The target is a DUF2218 domain-containing protein from Catenulispora.

Target sequence: MPTAEGHVPTDRASRYLQQLCSHASRMRHVGIGIGHAAHRGPSVEATSDSTGRITRGSARCDLTASPTALVLHVTADDEEQLRALQEAVTRTLERAGRRDGLKVVWE

Starting nanobody, numbered sequentially along the chain: QVQLQESGGGLVQPGGSLRLSCAASGFTSEIYLMRWYRQAPGEEREFVAFILFKKNSTNYADSVKGRFTISRDNGKNTLYLQMNSLKPEDTAVYFCVAFLRKPTLSWGQGTQVTVSS

Every structure and binding outcome here is a computed prediction, with no measurement behind it.

Step 1. What happens when the nanobody takes Y32V, L33D and R35G in CDR1, plus F99G in CDR3? All four original residues touch target P9. Y32 also hydrogen-bonds to target H7, R35 hydrogen-bonds to the backbone of target P9 and G101, and F99 rests against target T10.

Result: Predicted affinity is far lower, with no reliable binding mode. Stripping large side chains from around target P9 probably removes too much support. The starting design remains the incumbent, the best so far and the basis for the next step.

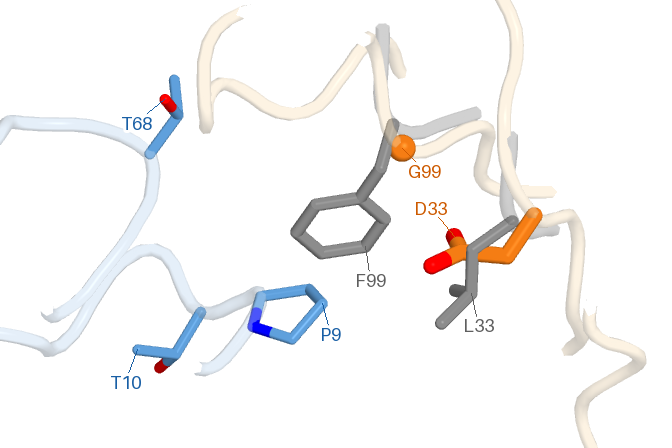
F99G and L33D are overlaid on the earlier pose near target P9, T10 and T68, with old side chains gray, new ones orange and target residues blue. Only one of the repeated predictions is pictured each time, with dashes for its possible hydrogen bonds; only those that persist from model to model count as bonds in the text.

Step 2. What does adding a hydroxyl through F99Y do? The CDR3 phenylalanine lies against target P9 and T10.

Result: Computed binding goes up, and F99Y joins the incumbent. The tyrosine keeps only the contact with target P9. Elsewhere, binder Y37 meets target D100, binder F50 reaches target G101, and binder L52 moves from target V105 to K103, while CDR1 loses some packing. The gain may come from this resettling of the interface.

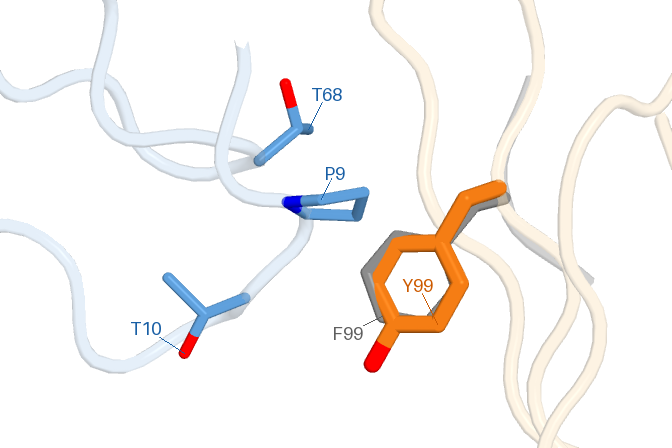
F99Y is shown with target P9, T10 and T68.

Step 3. How do Y32V, R35E, F50N and Y99M fare together? Both tyrosines touch target P9, R35 bonds to the target backbone, and F50 in CDR2 covers target G101 and K103.

Result: The variant ranks far lower and cannot be placed with confidence. Glutamate cannot donate arginine's hydrogen bonds, and three aromatic rings are gone, so several causes are plausible.

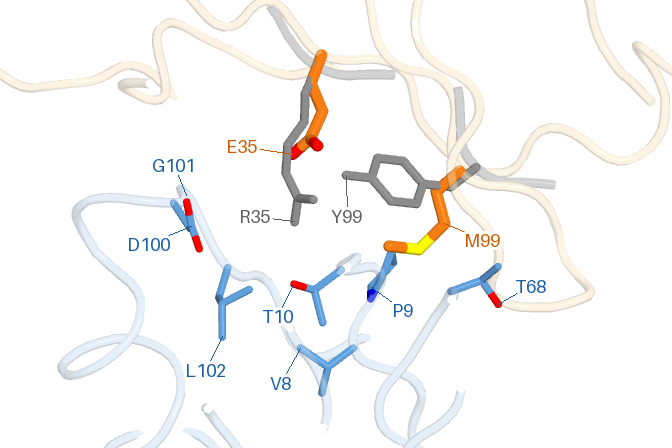
Y99M and R35E are overlaid on the earlier pose near target P9, T10, D100 and G101.

Step 4. What about R35G with L52F? R35 bonds to the backbone of target P9 and G101, while L52 in CDR2 leans on target K103.

Result: Computed binding drops steeply, leaving no dependable pose. Deleting the arginine side chain is a likely cause, though the bulkier phenylalanine could contribute.

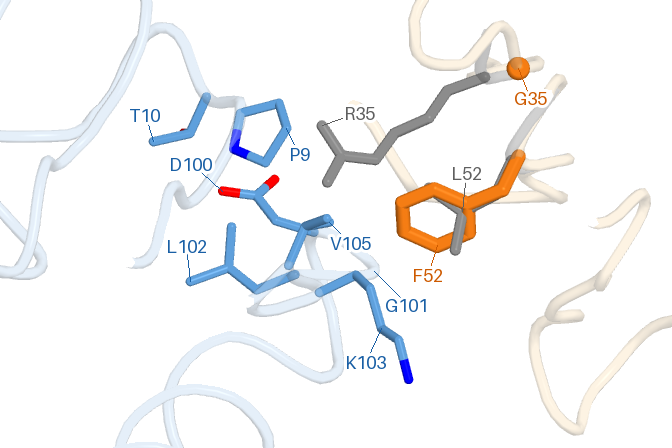
L52F and R35G are overlaid on the earlier pose near target P9, G101, K103 and V105.

Step 5. How does the design respond to Y32A, R35N, F50L and L105Y? Y32 touches target P9, R35 holds the target backbone, F50 meets target G101 and K103, and L105 in CDR3 contacts target D11 and T68.

Result: It underperforms badly in silico, and its placement is uncertain. Asparagine can donate hydrogen bonds but may be too short to replace arginine, although the accompanying mutations cloud that reading.

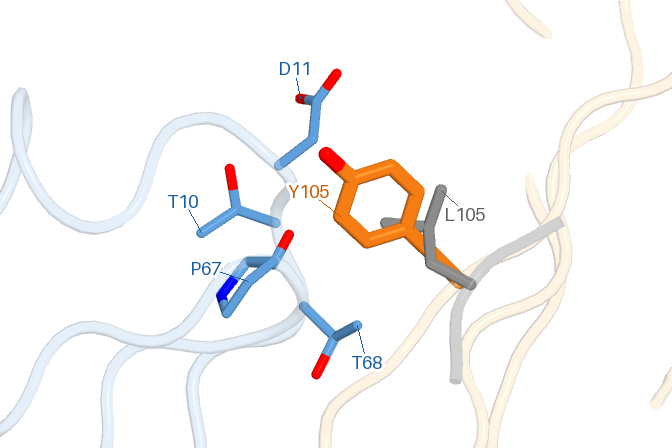
L105Y is overlaid on the earlier pose near target T10, D11, P67 and T68.

Step 6. What follows from F50I and P103V? F50 lies over target G101 and K103, and P103 in CDR3 only grazes target T68.

Result: Predicted affinity is lower, so the incumbent stays. V103 contacts target H7 and A69 and makes a backbone hydrogen bond to target T68, and binder Y32 reaches target V105. I50 keeps target K103 but loses G101. The added contacts may not repay the loss of a flat ring against glycine, or of proline's rigidity.

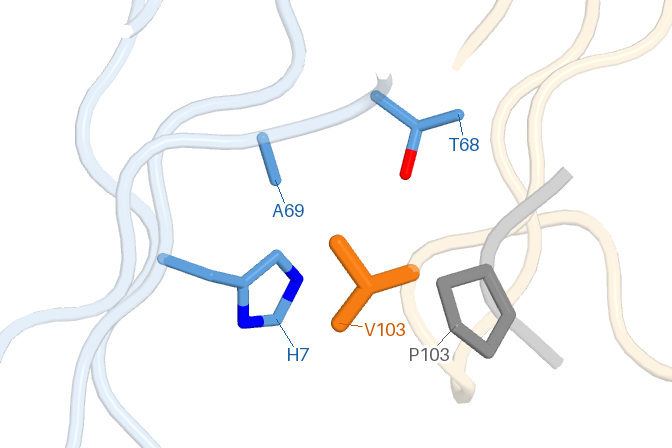
P103V is shown with target H7, T68 and A69.

Step 7. How do L100R and L105A in CDR3 affect the interface? L100 has no lasting target contact, while L105 touches target D11 and T68.

Result: The modelled interface improves, and both mutations are carried forward. R100 makes no steady contact either, and A105 retains only target T68. Binder L33 gains target P9 and K103, and binder Y32 gains target V105. In the framework, Y37 lets go of target D100, and R45 no longer sits near the like-charged target R12. Closer CDR1 packing and less repulsion may explain the gain, but neither mutation can be credited alone.

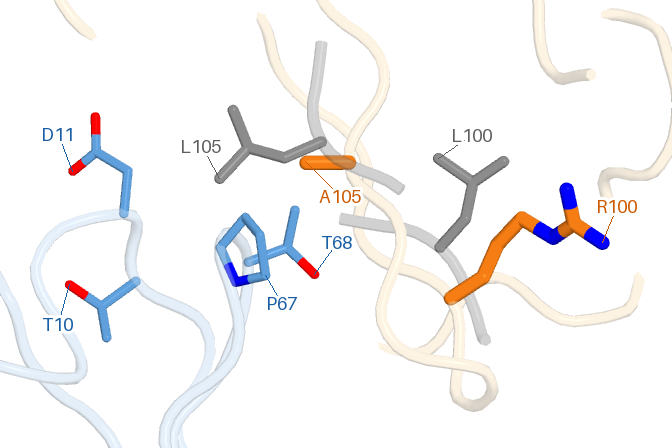
L105A and L100R are shown with target T10, D11, P67 and T68.

Step 8. What do Y32W, Y99L, R101M and P103I bring? Y32 touches target P9 and V105, and Y99 touches target P9. Further along CDR3, R101 forms a salt bridge with target E107, and P103 has a backbone hydrogen bond with target T68.

Result: This combination ranks far below the incumbent, with no trustworthy pose. Methionine cannot keep the salt bridge, and the other side chains may fit poorly despite being hydrophobic.

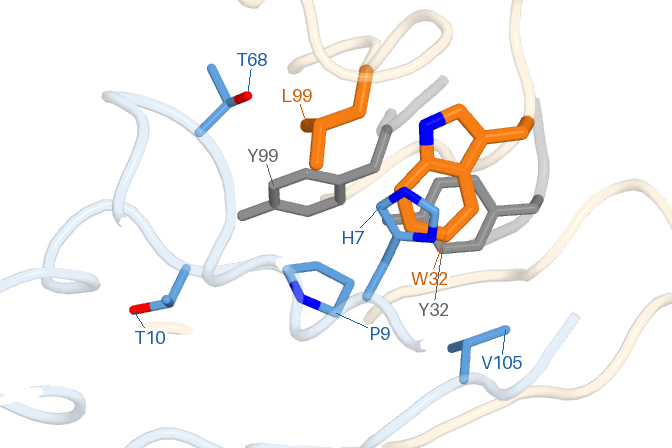
Y32W and Y99L are shown with target H7, P9, T10 and V105.

Step 9. Does removing a CDR1 charge through E30N matter? The glutamate has no persistent contact with the target.

Result: Computed binding is essentially unchanged, and the mutation is not kept. N30 also finds no steady partner, which suggests this position contributes little.

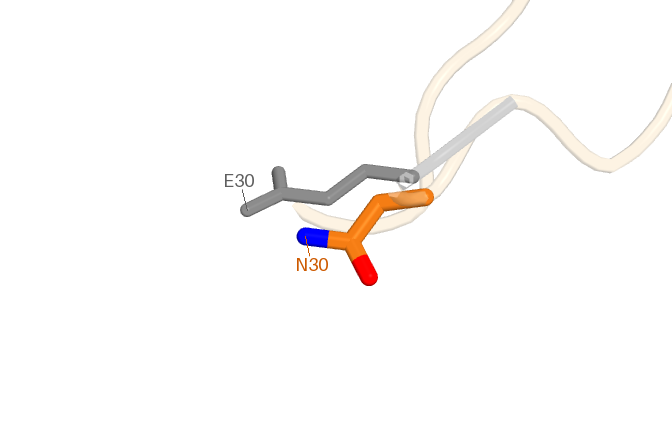
E30N is shown with no target residue near enough to draw.

Step 10. Where do Y32N and L52I leave the design? Both original residues touch target V105, and Y32 also meets target P9.

Result: Predicted affinity is much lower, and no convincing complex emerges. A small polar asparagine probably suits this nonpolar patch poorly, though isoleucine's different branching may matter too.

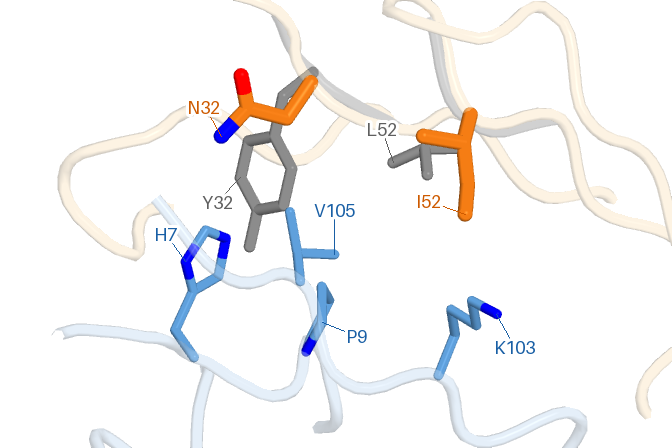
Y32N and L52I are shown with target H7, P9, K103 and V105.

Step 11. What is the effect of L33T, R101N, T104V and A105G? L33 sits against target P9 and K103, and R101 pairs with target E107. T104 and A105 both meet target T68, the former through a backbone hydrogen bond.

Result: The variant falls far down the ranking, with its binding mode unresolved. Losing nonpolar surface and a charge pair, while glycine loosens CDR3, could account for this.

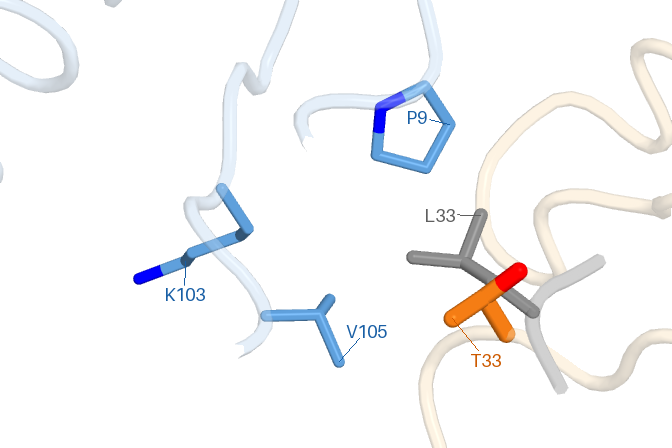
L33T is shown with target P9, K103 and V105.

Step 12. How do Y32L, R35D, Y99T and A105Q compare with the incumbent? The tyrosines share target P9, with Y32 also on target V105. R35 bonds to the target backbone, and A105 touches target T68.

Result: They underperform by a wide margin in silico and give no secure pose. One likely problem is that aspartate presents a negative charge to backbone carbonyls that favor a hydrogen-bond donor.

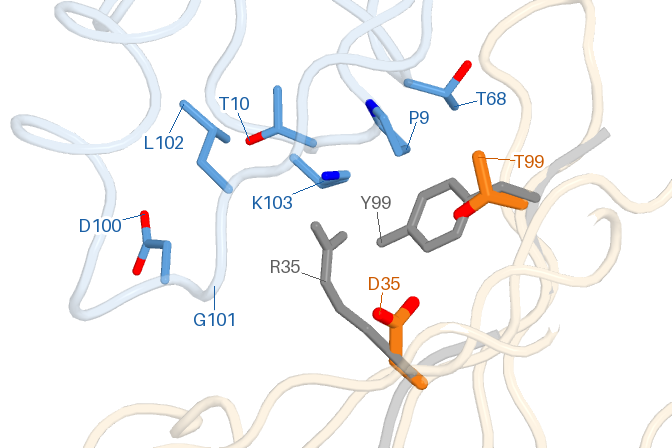
R35D and Y99T are overlaid on the earlier pose near target P9, T10, D100 and G101.

Step 13. What happens with neighboring tryptophans in CDR1, Y32W and L33W? Y32 contacts target P9 and V105, and L33 contacts target P9 and K103.

Result: The modelled interface deteriorates sharply, though a pose is still predicted. W32 touches target H7 and P9, while W33 keeps only target P9. The rings may be too bulky for close seating, but the contacts alone do not explain so large a drop.

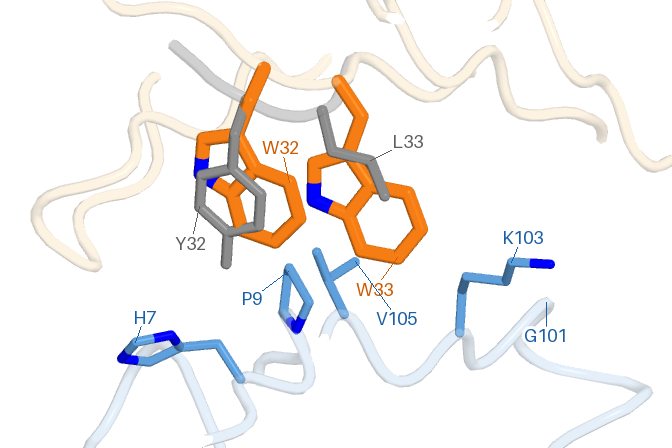
Y32W and L33W are shown with target H7, P9, K103 and V105.

Step 14. Does trimming a methyl group through T104S change anything? This CDR3 threonine has a backbone hydrogen bond with target T68.

Result: The variant ranks about level with the incumbent and is not adopted. S104 makes the same bond, so the methyl appears dispensable.

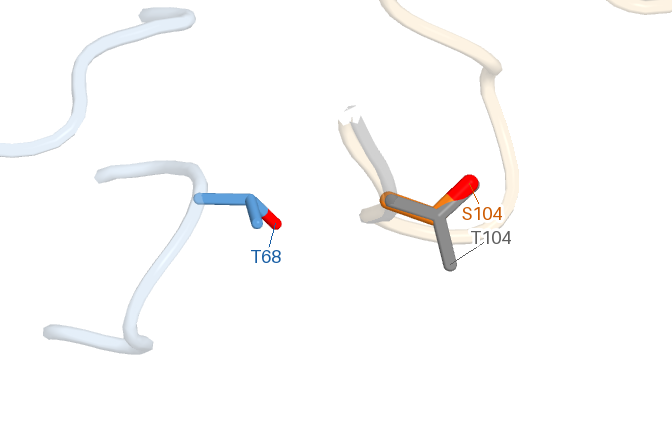
T104S is shown with target T68.

Step 15. What comes of L33Q, F50S, R101E and A105K? L33 and F50 together cover target P9, G101 and K103, R101 pairs with target E107, and A105 rests on target T68.

Result: Computed binding goes down heavily, and the nanobody has no well-defined placement. Polar replacements probably weaken the packing, and E101 could repel target E107.

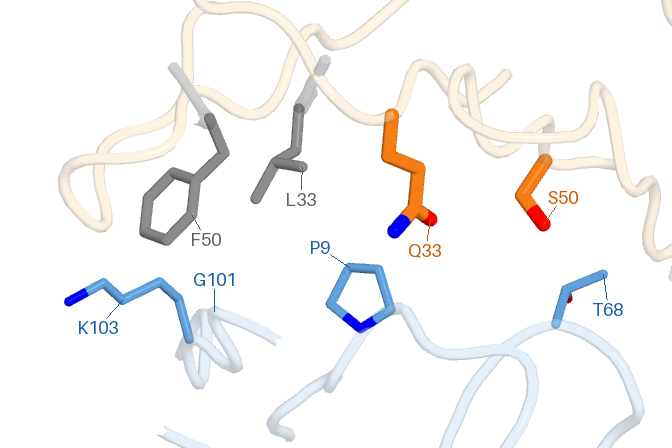
L33Q and F50S are shown with target P9, T68, G101 and K103.

Step 16. What does R35S do by itself? The CDR1 arginine hydrogen-bonds to the backbone of both target P9 and G101.

Result: Predicted affinity is far lower, and this single mutation is enough to leave no credible pose. Arginine seems to bridge two stretches of the target with a reach and donor capacity that serine lacks. That reading also fits the earlier glycine, glutamate, asparagine and aspartate variants.

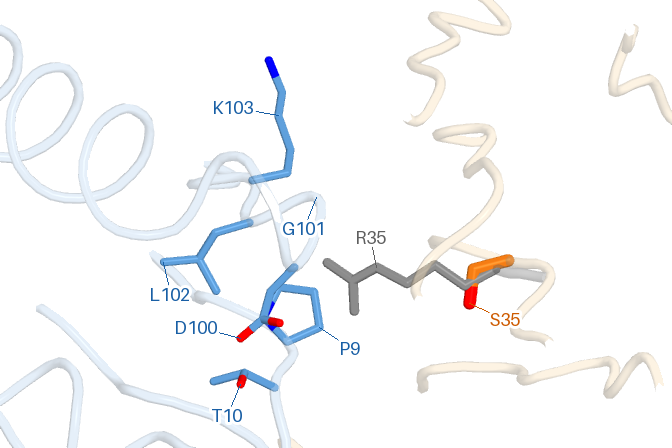
R35S is overlaid on the earlier pose near target P9, D100, G101 and L102.

Step 17. How does the set F50M, Y99Q, R101L and T104Q perform? F50 contacts target G101 and K103, Y99 meets target P9, R101 pairs with target E107, and T104 has its backbone bond with target T68.

Result: It ranks much lower, with no clear bound arrangement. Losing two rings and a salt bridge is a plausible cause, though their shares cannot be separated.

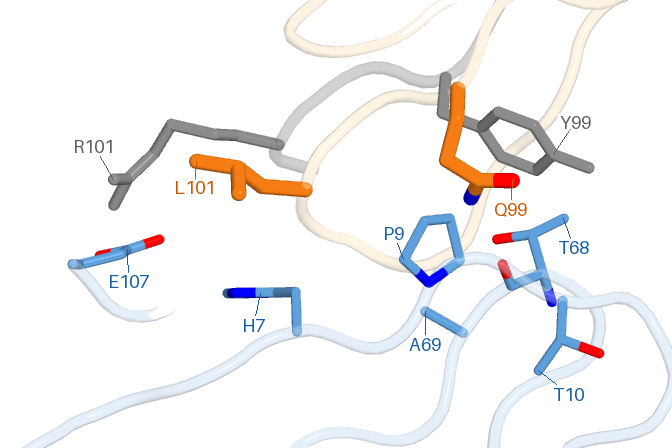
Y99Q and R101L are overlaid on the earlier pose near target H7, P9, T68 and E107.

Step 18. What happens with Y32L, L33I, S57E and T104S? Y32 touches target P9 and V105, and L33 touches target P9 and K103. S57 in CDR2 has no steady partner, and T104 makes the backbone bond with target T68.

Result: The variant outperforms the incumbent in silico and replaces it. L32 rests on target H7, I33 on target P9, and E57 forms a salt bridge with target K103, while S104 keeps the backbone bond. Binder L52 shifts from target V105 to K103, and binder Y99 gains contact with target T10 and a hydrogen bond to target D11. The new polar pairings are a likely source of the gain, although no variant isolates them.

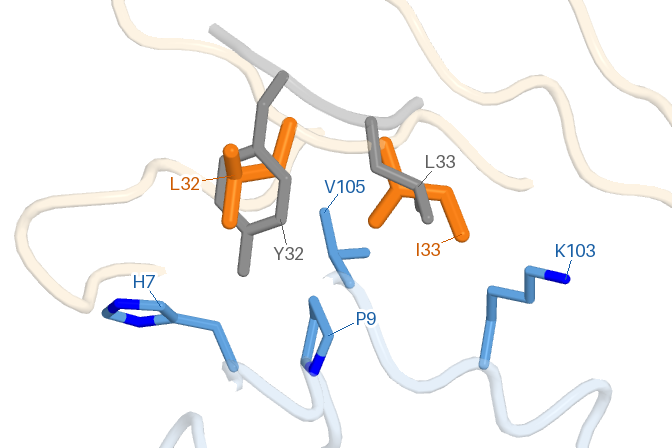
Y32L and L33I are shown with target H7, P9, K103 and V105.

Step 19. How does CDR3 respond to P103Q? The proline only brushes target S66, T68 and A69.

Result: The modelled interface deteriorates greatly, and proline is retained. Q103 makes just a glancing contact with target T68. Binder Y37 gains a hydrogen bond to the backbone of target D100, and binder R101 reaches target H7. However, binder L32 leaves target H7, and binder Y99 loses target T10 and its bond to target D11. Proline may matter by shaping the loop, which would also fit the valine variant in step 6.

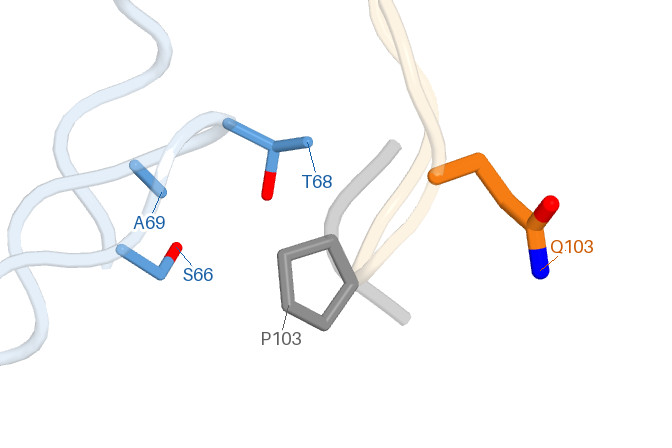
P103Q is shown with target S66, T68 and A69.

The best design overall comes from step 18 and carries Y32L, L33I, S57E, F99Y, L100R, T104S and L105A. It ranks far higher than the start, and its interface is predicted with confidence.

Final sequence: QVQLQESGGGLVQPGGSLRLSCAASGFTSEILIMRWYRQAPGEEREFVAFILFKKNETNYADSVKGRFTISRDNGKNTLYLQMNSLKPEDTAVYFCVAYRRKPSASWGQGTQVTVSS

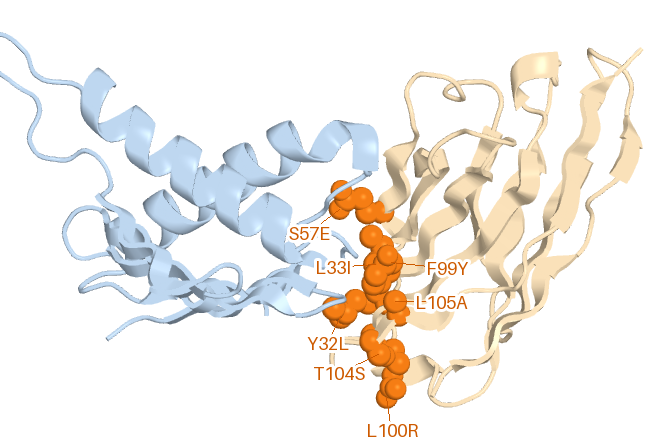
The whole final complex is shown with the target pale blue, the binder pale orange and side chains that differ from the start as orange spheres.

The predictions favor a binder that spans the target's P9 to D11 stretch and its D100 to K103 stretch. The clearest requirement is arginine at binder position 35, hydrogen-bonding to the backbone of both. Around it, they favor tyrosine at 99 against target P9, T10 and D11, and phenylalanine at 50 over target G101 and K103. Medium-sized nonpolar side chains work at binder positions 32, 33 and 52, facing target H7, P9 and K103 respectively.

In CDR3, the preferred design keeps proline at 103 and has small residues at 104 and 105 beside target T68. Binder E57, E44 and D62 supply acidic partners for target K103, R12 and R98 respectively, and binder F47 covers target R99 to G101, though the framework positions are untested by mutation.

The predictions argue most directly against replacing binder R35 or P103, or placing tryptophans at both 32 and 33. With less certainty, since the mutations come in groups, they also disfavor polar replacements at binder positions 32, 33 and 50, and the loss of the ring at 99 or the positive charge at 101.